# Varying an antibody Fv against a UbiC transcription regulator-associated domain protein

The target was a UbiC transcription regulator-associated domain protein: MISFDKINPTSEIQSALNLSTSDSVFKLVRLRYVDTAPIVEVTTYIPTKLVPDLNKIDFSQASLYDELRKRNLPVTHVTRKLEVKKASSTISKTLKIKENDPVFYFHSYGDTKKDQKIEYSIATYRGDLNSFIIDLNIN

The starting Fv, with VH and VL each numbered sequentially: VH: QVQLVQSGAEVKKPGASVKVSCKASGYTFIINIAHWVRQAPGQGLEWMGYIWMNNGDTKYNEKFKGKATMTSDTSASTAYMELSSLRSDDTAVYYCARDDFFFPLGFAYWGQGTTVTVSS VL: DIVMTQSPSTLSASVGDRVTITCKASQSIGDELAWYQQKPGKAPKLLISDAAYLASGVPSRFSGSGSGTEFTLTISSLQPDDFATYFCQQLYKSPSTFGQGTKLEIK

Modelled complex:
């Protein structure tokens, strides 16, 4: 499922994108399936002031990343934060899992050139279908 | 980065079976689905199916049902594919592949391929 | 099954040329298309995901566009390293299917 909205940023979004209360963001929500099973919901926030014409794009037919690349705003650096949480009522319906089932929350903080903040996203993955592997040498 | 390392080349006679392995390794990565892709000599790429690594659920391309059997060992981060009742037209390179975790459309990671040669 | 048809089957071009390879799906696949480069004896390498997202480490001279049923891969200034076969793949519906390939030959 895809939705696209223009909203006022919460304090979290303001901090992630270095925005003020007078700024606005585009909010894109995408849901990825394997066959009929939803596996991840991704919510992406982009500052409207950097890409004011993005609201003219039909994202059911267009790629967000193509539109950013066309405007010379490719994401070139990403910081990611992983959290493990219980599925909320809303997420459990979206991902077709039980409320309180485990989920991975991945926060992604994307920069374009010269540390300019361009993208903040949250990817919510089913915890029962995914394993996060950390493989380290300790010698 | 994720690296997929497959088992070595196999030469088999018709009627035999072969089991190909694909081990994932790297600093940090997510394991969810492993895909298998076939490439016959001089031919294009052909999707064979996938396996959900954590629970063993599979989806096969109908063309390979009964020919291929996919299994997994999540504790070893390894996917397996067994080909049974080998015929000469099973001669191909077999790849394992996986998508990228954060924007997972397309197979971002591929094994080096395993050549299976079936000859009498 | 969704049939993916690439054109041309073979393309000859010179270093520095702009080349375009097309991929047509037999039904709408949204943006769920990937592009791969394959050199002889090597595994395919992902170039483009989601029709237009440039994969990590792929040179910016590669770009993808399109949605629905028609997609293009463009190399803006062909380099010697770009000699390869290129495949598109739809990931919209099982079974996932690949185009037949386009062999890019550098003069």
């Amino acid at each position: 499922m895809i939705s696209f909205d223009k909203i006022n940023p919460t304090s979290e979004i303001q901090s992630a994108l270095n925005l003020s209360t007078s700024d606005s963001v585009f909010k894109l929500v995408r849901l990825r399936y394997v066959d009929t099973a939803p596996i991840v919901e991704v919510t992406t926030y982009i500052p409207t002031k950097l890409v004011p014409d993005l609201n003219k794009i039909d994202f059911s037919q267009a790629s967000l990343y193509d539109e950013l690349r066309k405007r010379n705003l490719p994401v070139t650096h990403v910081t990611r934060k992983l959290e493990v949480k219980k599925a909320s009522s809303t997420i459990s319906k979206t991902l077709k899992i039980k409320e309180n089932d485990p989920v991975f929350y991945f926060h992604s903080y994307g920069d374009t050139k010269k540390d300019q903040k361009i993208e903040y996203s949250i990817a919510t993955y089913r915890g029962d279908l995914n394993s996060f592997i950390i493989d380290l040498n300790i010698n | 980065q994720v690296q997929l390392v497959q088992s070595g080349a196999e030469v088999k006679k018709p009627g035999a079976s072969v089991k190909v392995s694909c081990k994932a390794s790297g600093y940090t990565f997510i394991i969810n689905i492993a895909h298998w892709v076939r490439q016959a000599p001089g031919q294009g790429l052909e999707w064979m199916g996938y396996i959900w690594m954590n629970n063993g659920d599979t989806k096969y391309n109908e063309k390979f049902k009964g020919k291929a059997t996919m299994t997994s060992d999540t504790s070893a981060s390894t996917a397996y594919m067994e080909l049974s009742s080998l015929r000469s037209d099973d001669t191909a390179v077999y790849y394992c592949a996986r998508d990228d975790f954060f924007f997972p459309l397309g197979f971002a990671y591929w094994g080096q391929g395993t050549t299976v040669t079936v000859s009498s | 099954d969704i049939v993916m048809t690439q054109s041309p089957s073979t393309l000859s071009a010179s270093v520095g040329d702009r080349v375009t390879i097309t991929c047509k799906a037999s039904q709408s696949i949204g943006d769920e298309l990937a592009w791969y480069q394959q050199k002889p004896g090597k595994a395919p390498k992902l170039l483009i995901s989601d029709a237009a997202y440039l994969a990590s480490g792929v040179p910016s001279r590669f770009s993808g566009s399109g949605s629905g049923t028609e997609f293009t891969l463009t190399i803006s200034s062909l380099q010697p390293d770009d000699f390869a076969t290129y495949f598109c793949q739809q990931l919209y519906k099982s079974p996932s299917t690949f185009g037949q390939g386009t062999k890019l030959e550098i003069k």

All structures and binding outcomes here were predicted by computation, not measured.

## 1. VH N32R and VH W52R

Modelled in complex with the target, the variant carrying VH N32R and W52R appeared to be a weaker binder than the starting design, which remained the incumbent. VH N32 had rested against target N130, and VH W52 against target V34, I39 and L129. With the arginines in place, the binding geometry could not be predicted reliably. A charged side chain is probably a poor substitute for tryptophan on such a hydrophobic patch, but the two changes were not tested separately.

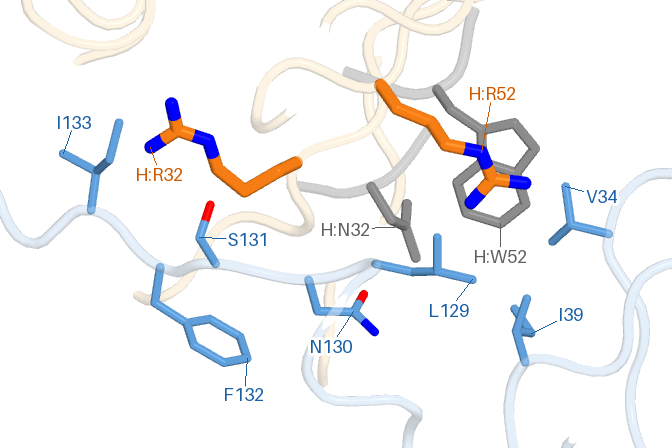
VH N32R and W52R, with old side chains in gray, new ones in orange, and target residues including V34, I39, L129 and N130 in blue. Only one of the repeated predictions is pictured each time, with dashes for its possible hydrogen bonds; some don't hold up in repeat predictions, and the text doesn't count them.

## 2. VH F29A and VH I30F

The variant with VH F29A and I30F was predicted to bind more tightly than the incumbent, and both changes were carried forward. Before and after, VH position 29 only grazed target S131 and F132, and VH position 30 grazed target N130 and S131. Moving the aromatic ring along by one residue may have settled CDR-H1 against this target strand, but the contacts neither explained the gain nor singled out either change.

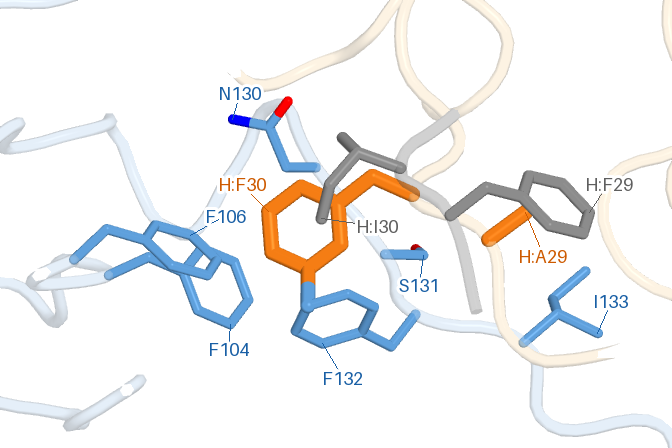
VH F29A and I30F beside target F104, F106 and N130 to I133.

## 3. VL S96Y

Given VL S96Y, the variant was expected to surpass the incumbent in binding, and it took over. The serine had made no lasting contact with the target, whereas the longer tyrosine just reached target V34 and D35. VH P104 also came to lie against target Y65, so part of the benefit may have been indirect, through the positioning of CDR-H3.

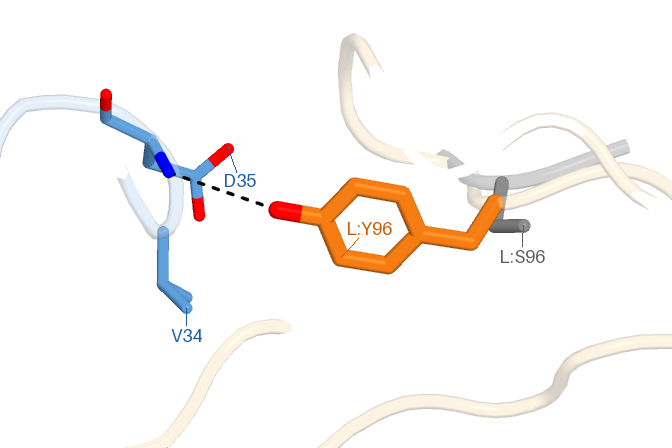
VL S96Y with target V34 and D35.

## 4. VH N32E

The VH N32E mutant was predicted to bind less avidly than the incumbent and was set aside. Like asparagine, glutamate lay against target L129 and N130 and formed hydrogen bonds with target S131 and the L129 backbone. It also fitted more closely against S131. Farther away, however, VH F103 lost contact with target R30, and VH P104 with target Y65. The extra length or charge may have been accommodated at the expense of CDR-H3.

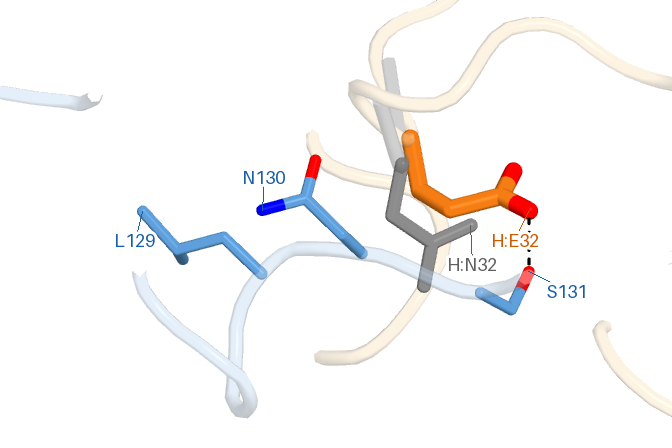
VH N32E with target L129, N130 and S131.

## 5. VH G26Y

VH G26Y rendered the binder neither more nor less potent in the predictions, so the incumbent stayed. The glycine had formed a backbone-to-backbone hydrogen bond with target D135, while the tyrosine merely brushed target I133 and D135. The ring apparently found little to bury itself against.

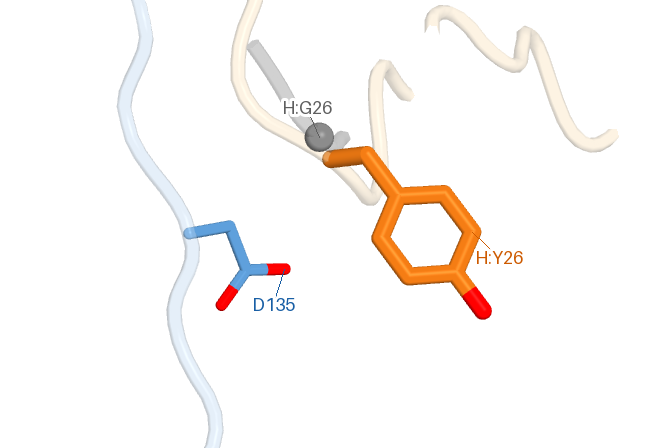
VH G26Y with target D135.

## 6. VH P104A and VL S94V

Together, VH P104A and VL S94V were computed to hinder binding, and neither was kept. Alanine gave up the proline's contact with target Y65. Valine still touched target D35 but lacked the hydroxyl needed for the serine's hydrogen bond. Elsewhere, a backbone hydrogen bond to target I133 passed from VH T28 to VH A29, which left target F132, and VH F103 lost its backbone bond to target Y125. Either change, or both, could have been responsible.

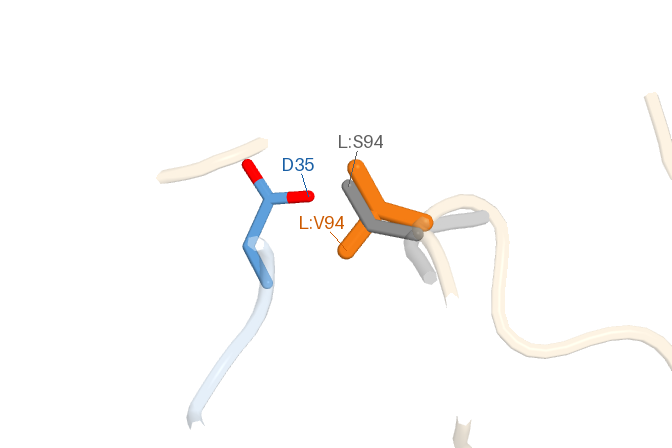
VL S94V near target D35, with the previous binder superimposed on the new pose.

## 7. VL A51V

In the modelled complex, the VL A51V variant appeared to be a stronger binder, and it became the incumbent. Alanine had scarcely reached target S63, but valine sat against both S63 and D66. VL S65 gained hydrogen bonds to target D66 and R69, and VL S28 replaced VL S67 as a partner of target Q61. The modest extra bulk probably filled a gap and helped seat VL along the target helix.

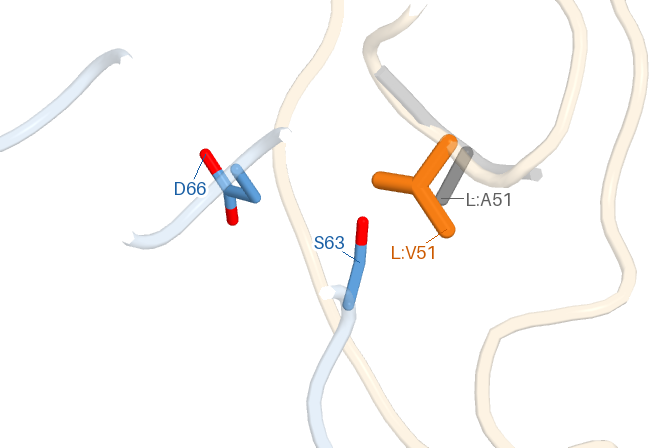
VL A51V with target S63 and D66.

## 8. VH I33L

The VH I33L variant was expected to bind more tightly than the incumbent and replaced it. Both side chains lay against target V34, so the visible gains were next door: VH F30 formed a backbone-to-backbone hydrogen bond with target S131, and VH N32 settled against target L129. Moving the side-chain branch away from the backbone may have let CDR-H1 align better while preserving the hydrophobic contact.

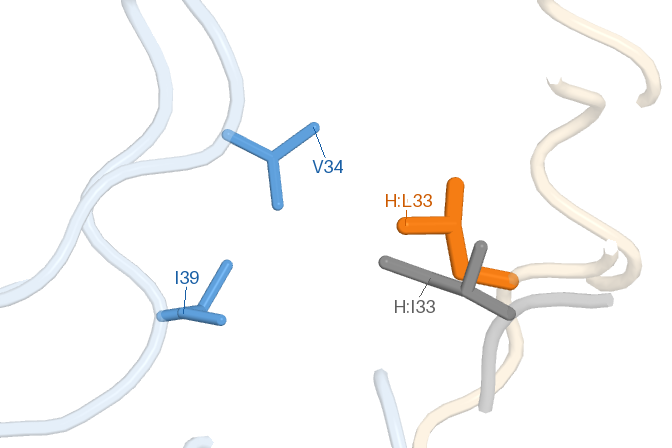
VH I33L with target V34 and I39.

## 9. VH F103I

With VH F103I, the variant was expected to fall far short of the incumbent in binding, and it was dropped. The phenylalanine had nestled among target R30, R32, V42 and Y65, with its backbone hydrogen-bonded to target R80 and Y125. Isoleucine retained only a glancing contact with R80, and VL E32 lost its salt bridge to target R32. A flat aromatic face suits arginine and tyrosine neighbours, so hydrophobicity alone was apparently not enough.

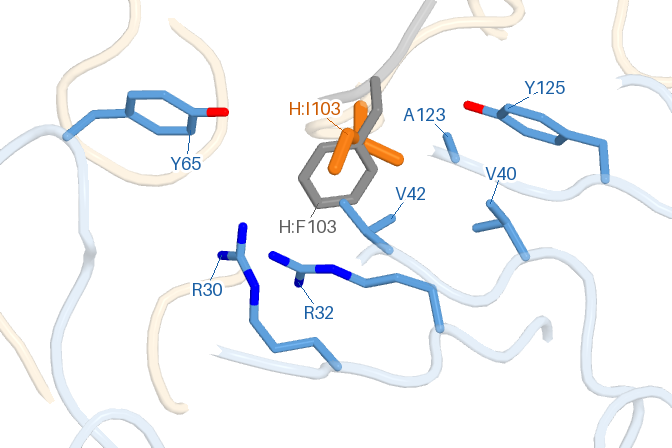
VH F103I among target residues including R30, R32, V42, Y65 and Y125.

## 10. VL D50Y

The VL D50Y mutant was predicted to bind far less avidly than the incumbent and was not retained. Tyrosine preserved the backbone hydrogen bond to target S63 and the contact with target Y65 but, being neutral, could not replace the salt bridge to target R32. VH F103 also lost its hold on target R30, R32 and R80. The aspartate may both balance the charge of R32 and help organize the site around VH F103.

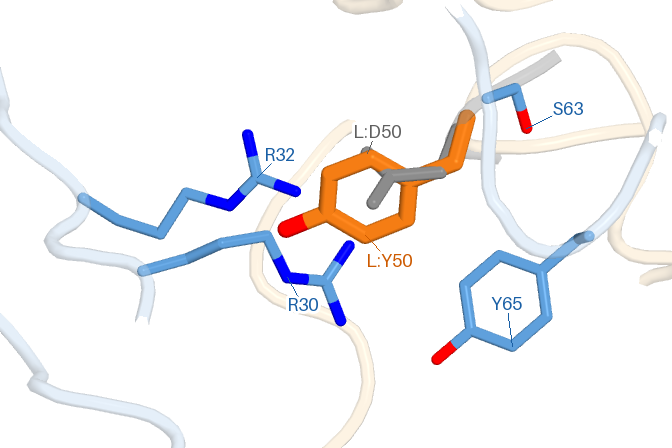
VL D50Y with target R30, R32, S63 and Y65.

## 11. VL G30N

VL G30N made the binder much less potent in the predictions, leaving the incumbent in place. Glycine had skimmed target S60 and Q61, while asparagine found no consistent partner. Across the interface, VH T28 and N32 lost backbone hydrogen bonds to target I133 and L129, although VH F30 gained contact with target L82 and F104. The local contacts did not explain so large a drop; CDR-L1 may need a backbone shape that favors glycine.

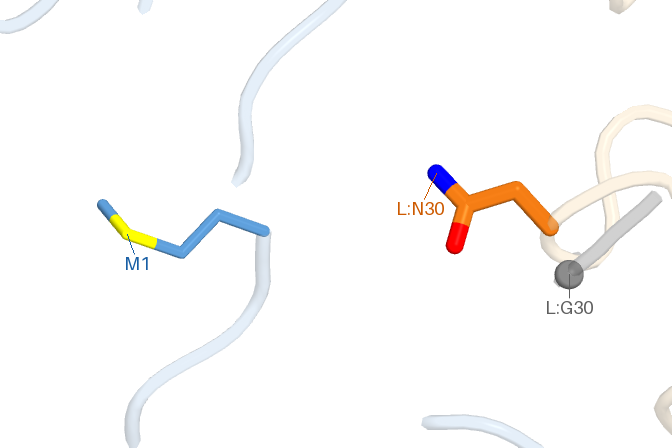
VL G30N and target M1, with the previous binder superimposed on the new pose.

## 12. VH P104M

For this binder, VH P104M was computed to hinder binding severely, and proline was kept. Like alanine before it, methionine failed to maintain contact with target Y65. Neighbouring VH F103 lost its contact with target R30 and its backbone bond to target R80. Since both a small and a long replacement lost Y65, the proline ring probably mattered by constraining the shape of CDR-H3.

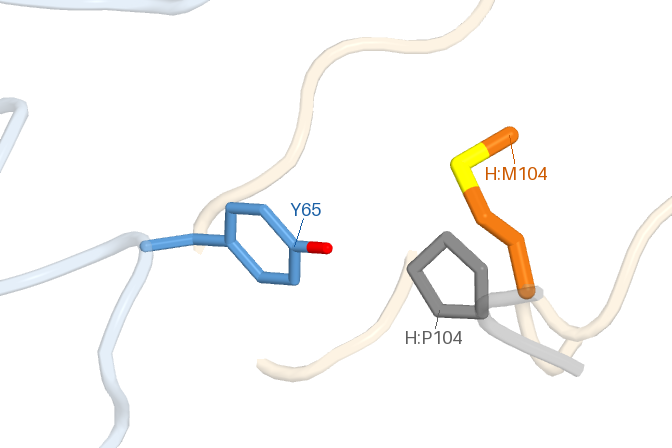
VH P104M with target Y65.

## 13. VL Y53L

Modelled with the target, the VL Y53L variant appeared to be a much weaker binder than the incumbent and was discarded. Leucine still leaned on target Y65 but could not supply the tyrosine's hydrogen bond to target R80. VH F103 parted from target R30 and R32, with VH L105 now touching R32, and VH N32 lost its backbone bond to target L129. Tyrosine's combination of a ring and a polar tip seemed important here.

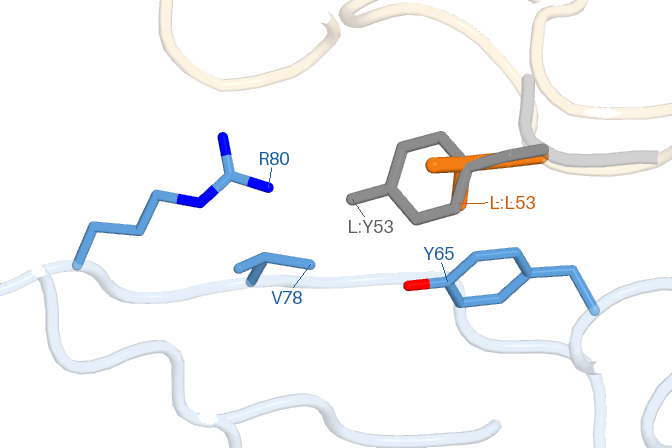
VL Y53L with target Y65, V78 and R80.

## 14. VL A52H

The VL A52H variant was predicted to bind far less tightly than the incumbent and was rejected. Alanine had fitted against target Y65 and D66. Histidine instead met target A62 and made a backbone hydrogen bond to target R69, and the binder shifted on the target. Even CDR-H1 rearranged, with VH T28 and F30 losing backbone bonds to target I133 and S131 as other contacts formed. There was probably no room for a ring against the helix.

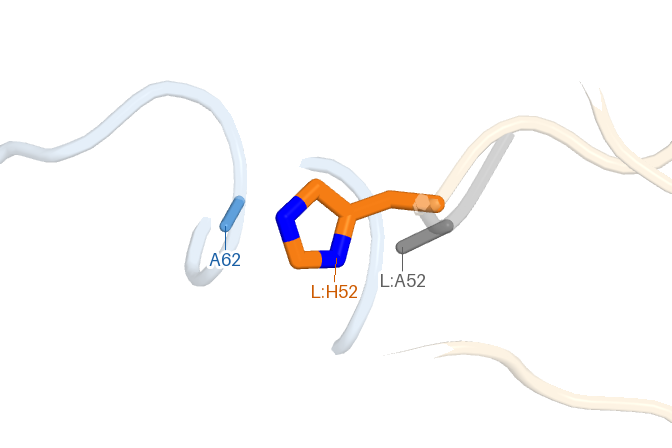
VL A52H near target A62, with the previous binder superimposed on the new pose.

## The best design and what the target favors

Variant 8 was the best overall and was predicted to bind far better than the start, with a confidently modelled interface. It carried VH F29A, I30F and I33L together with VL A51V and S96Y.

Its sequence: VH: QVQLVQSGAEVKKPGASVKVSCKASGYTAFINLAHWVRQAPGQGLEWMGYIWMNNGDTKYNEKFKGKATMTSDTSASTAYMELSSLRSDDTAVYYCARDDFFFPLGFAYWGQGTTVTVSS VL: DIVMTQSPSTLSASVGDRVTITCKASQSIGDELAWYQQKPGKAPKLLISDVAYLASGVPSRFSGSGSGTEFTLTISSLQPDDFATYFCQQLYKSPYTFGQGTKLEIK

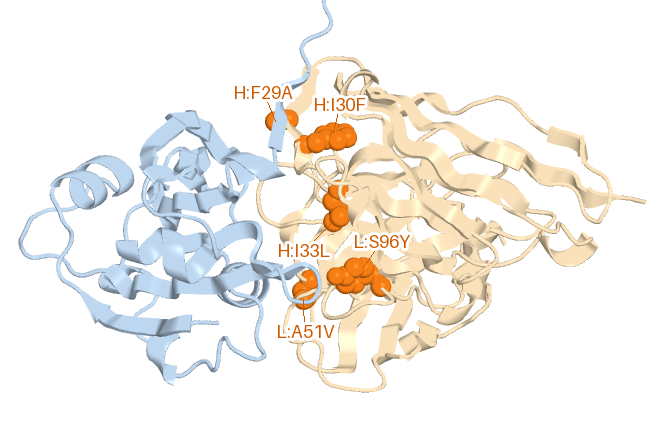
The whole final complex, with the target in pale blue, the binder in pale orange and side chains that differ from the start as orange spheres.

The predictions favored aromatic and acidic side chains around target R30, R32, Y65 and R80. That meant phenylalanine at VH 103, a rigid proline at VH 104, a hydrogen-bonding tyrosine at VL 53 and aspartate at VL 50. VL D31 and E32 also paired with target R32, while VH F101 and F102 covered target F106, though these four were never varied.

Along target L129 to I133, the favored CDR-H1 made backbone hydrogen bonds, with VH A29 and F30 preferred as a pair and asparagine preferred to glutamate at VH 32. Target V34 and I39 were met by hydrophobic side chains, including VH L33 and W52, and target D35 by hydrogen bonds from VH Y50, VL S94 and VL Y96. Near target S63 to D66, the predictions favored compact side chains: valine at VL 51 and alanine at VL 52.

They argued most strongly against removing the rings at VH 103, VH 104 or VL 53, trading the VL 50 acid for a bulky neutral residue, crowding VL 52 or replacing VL G30. Each of those changes also disturbed contacts elsewhere, so a side chain was best judged by its effect on the whole modelled interface.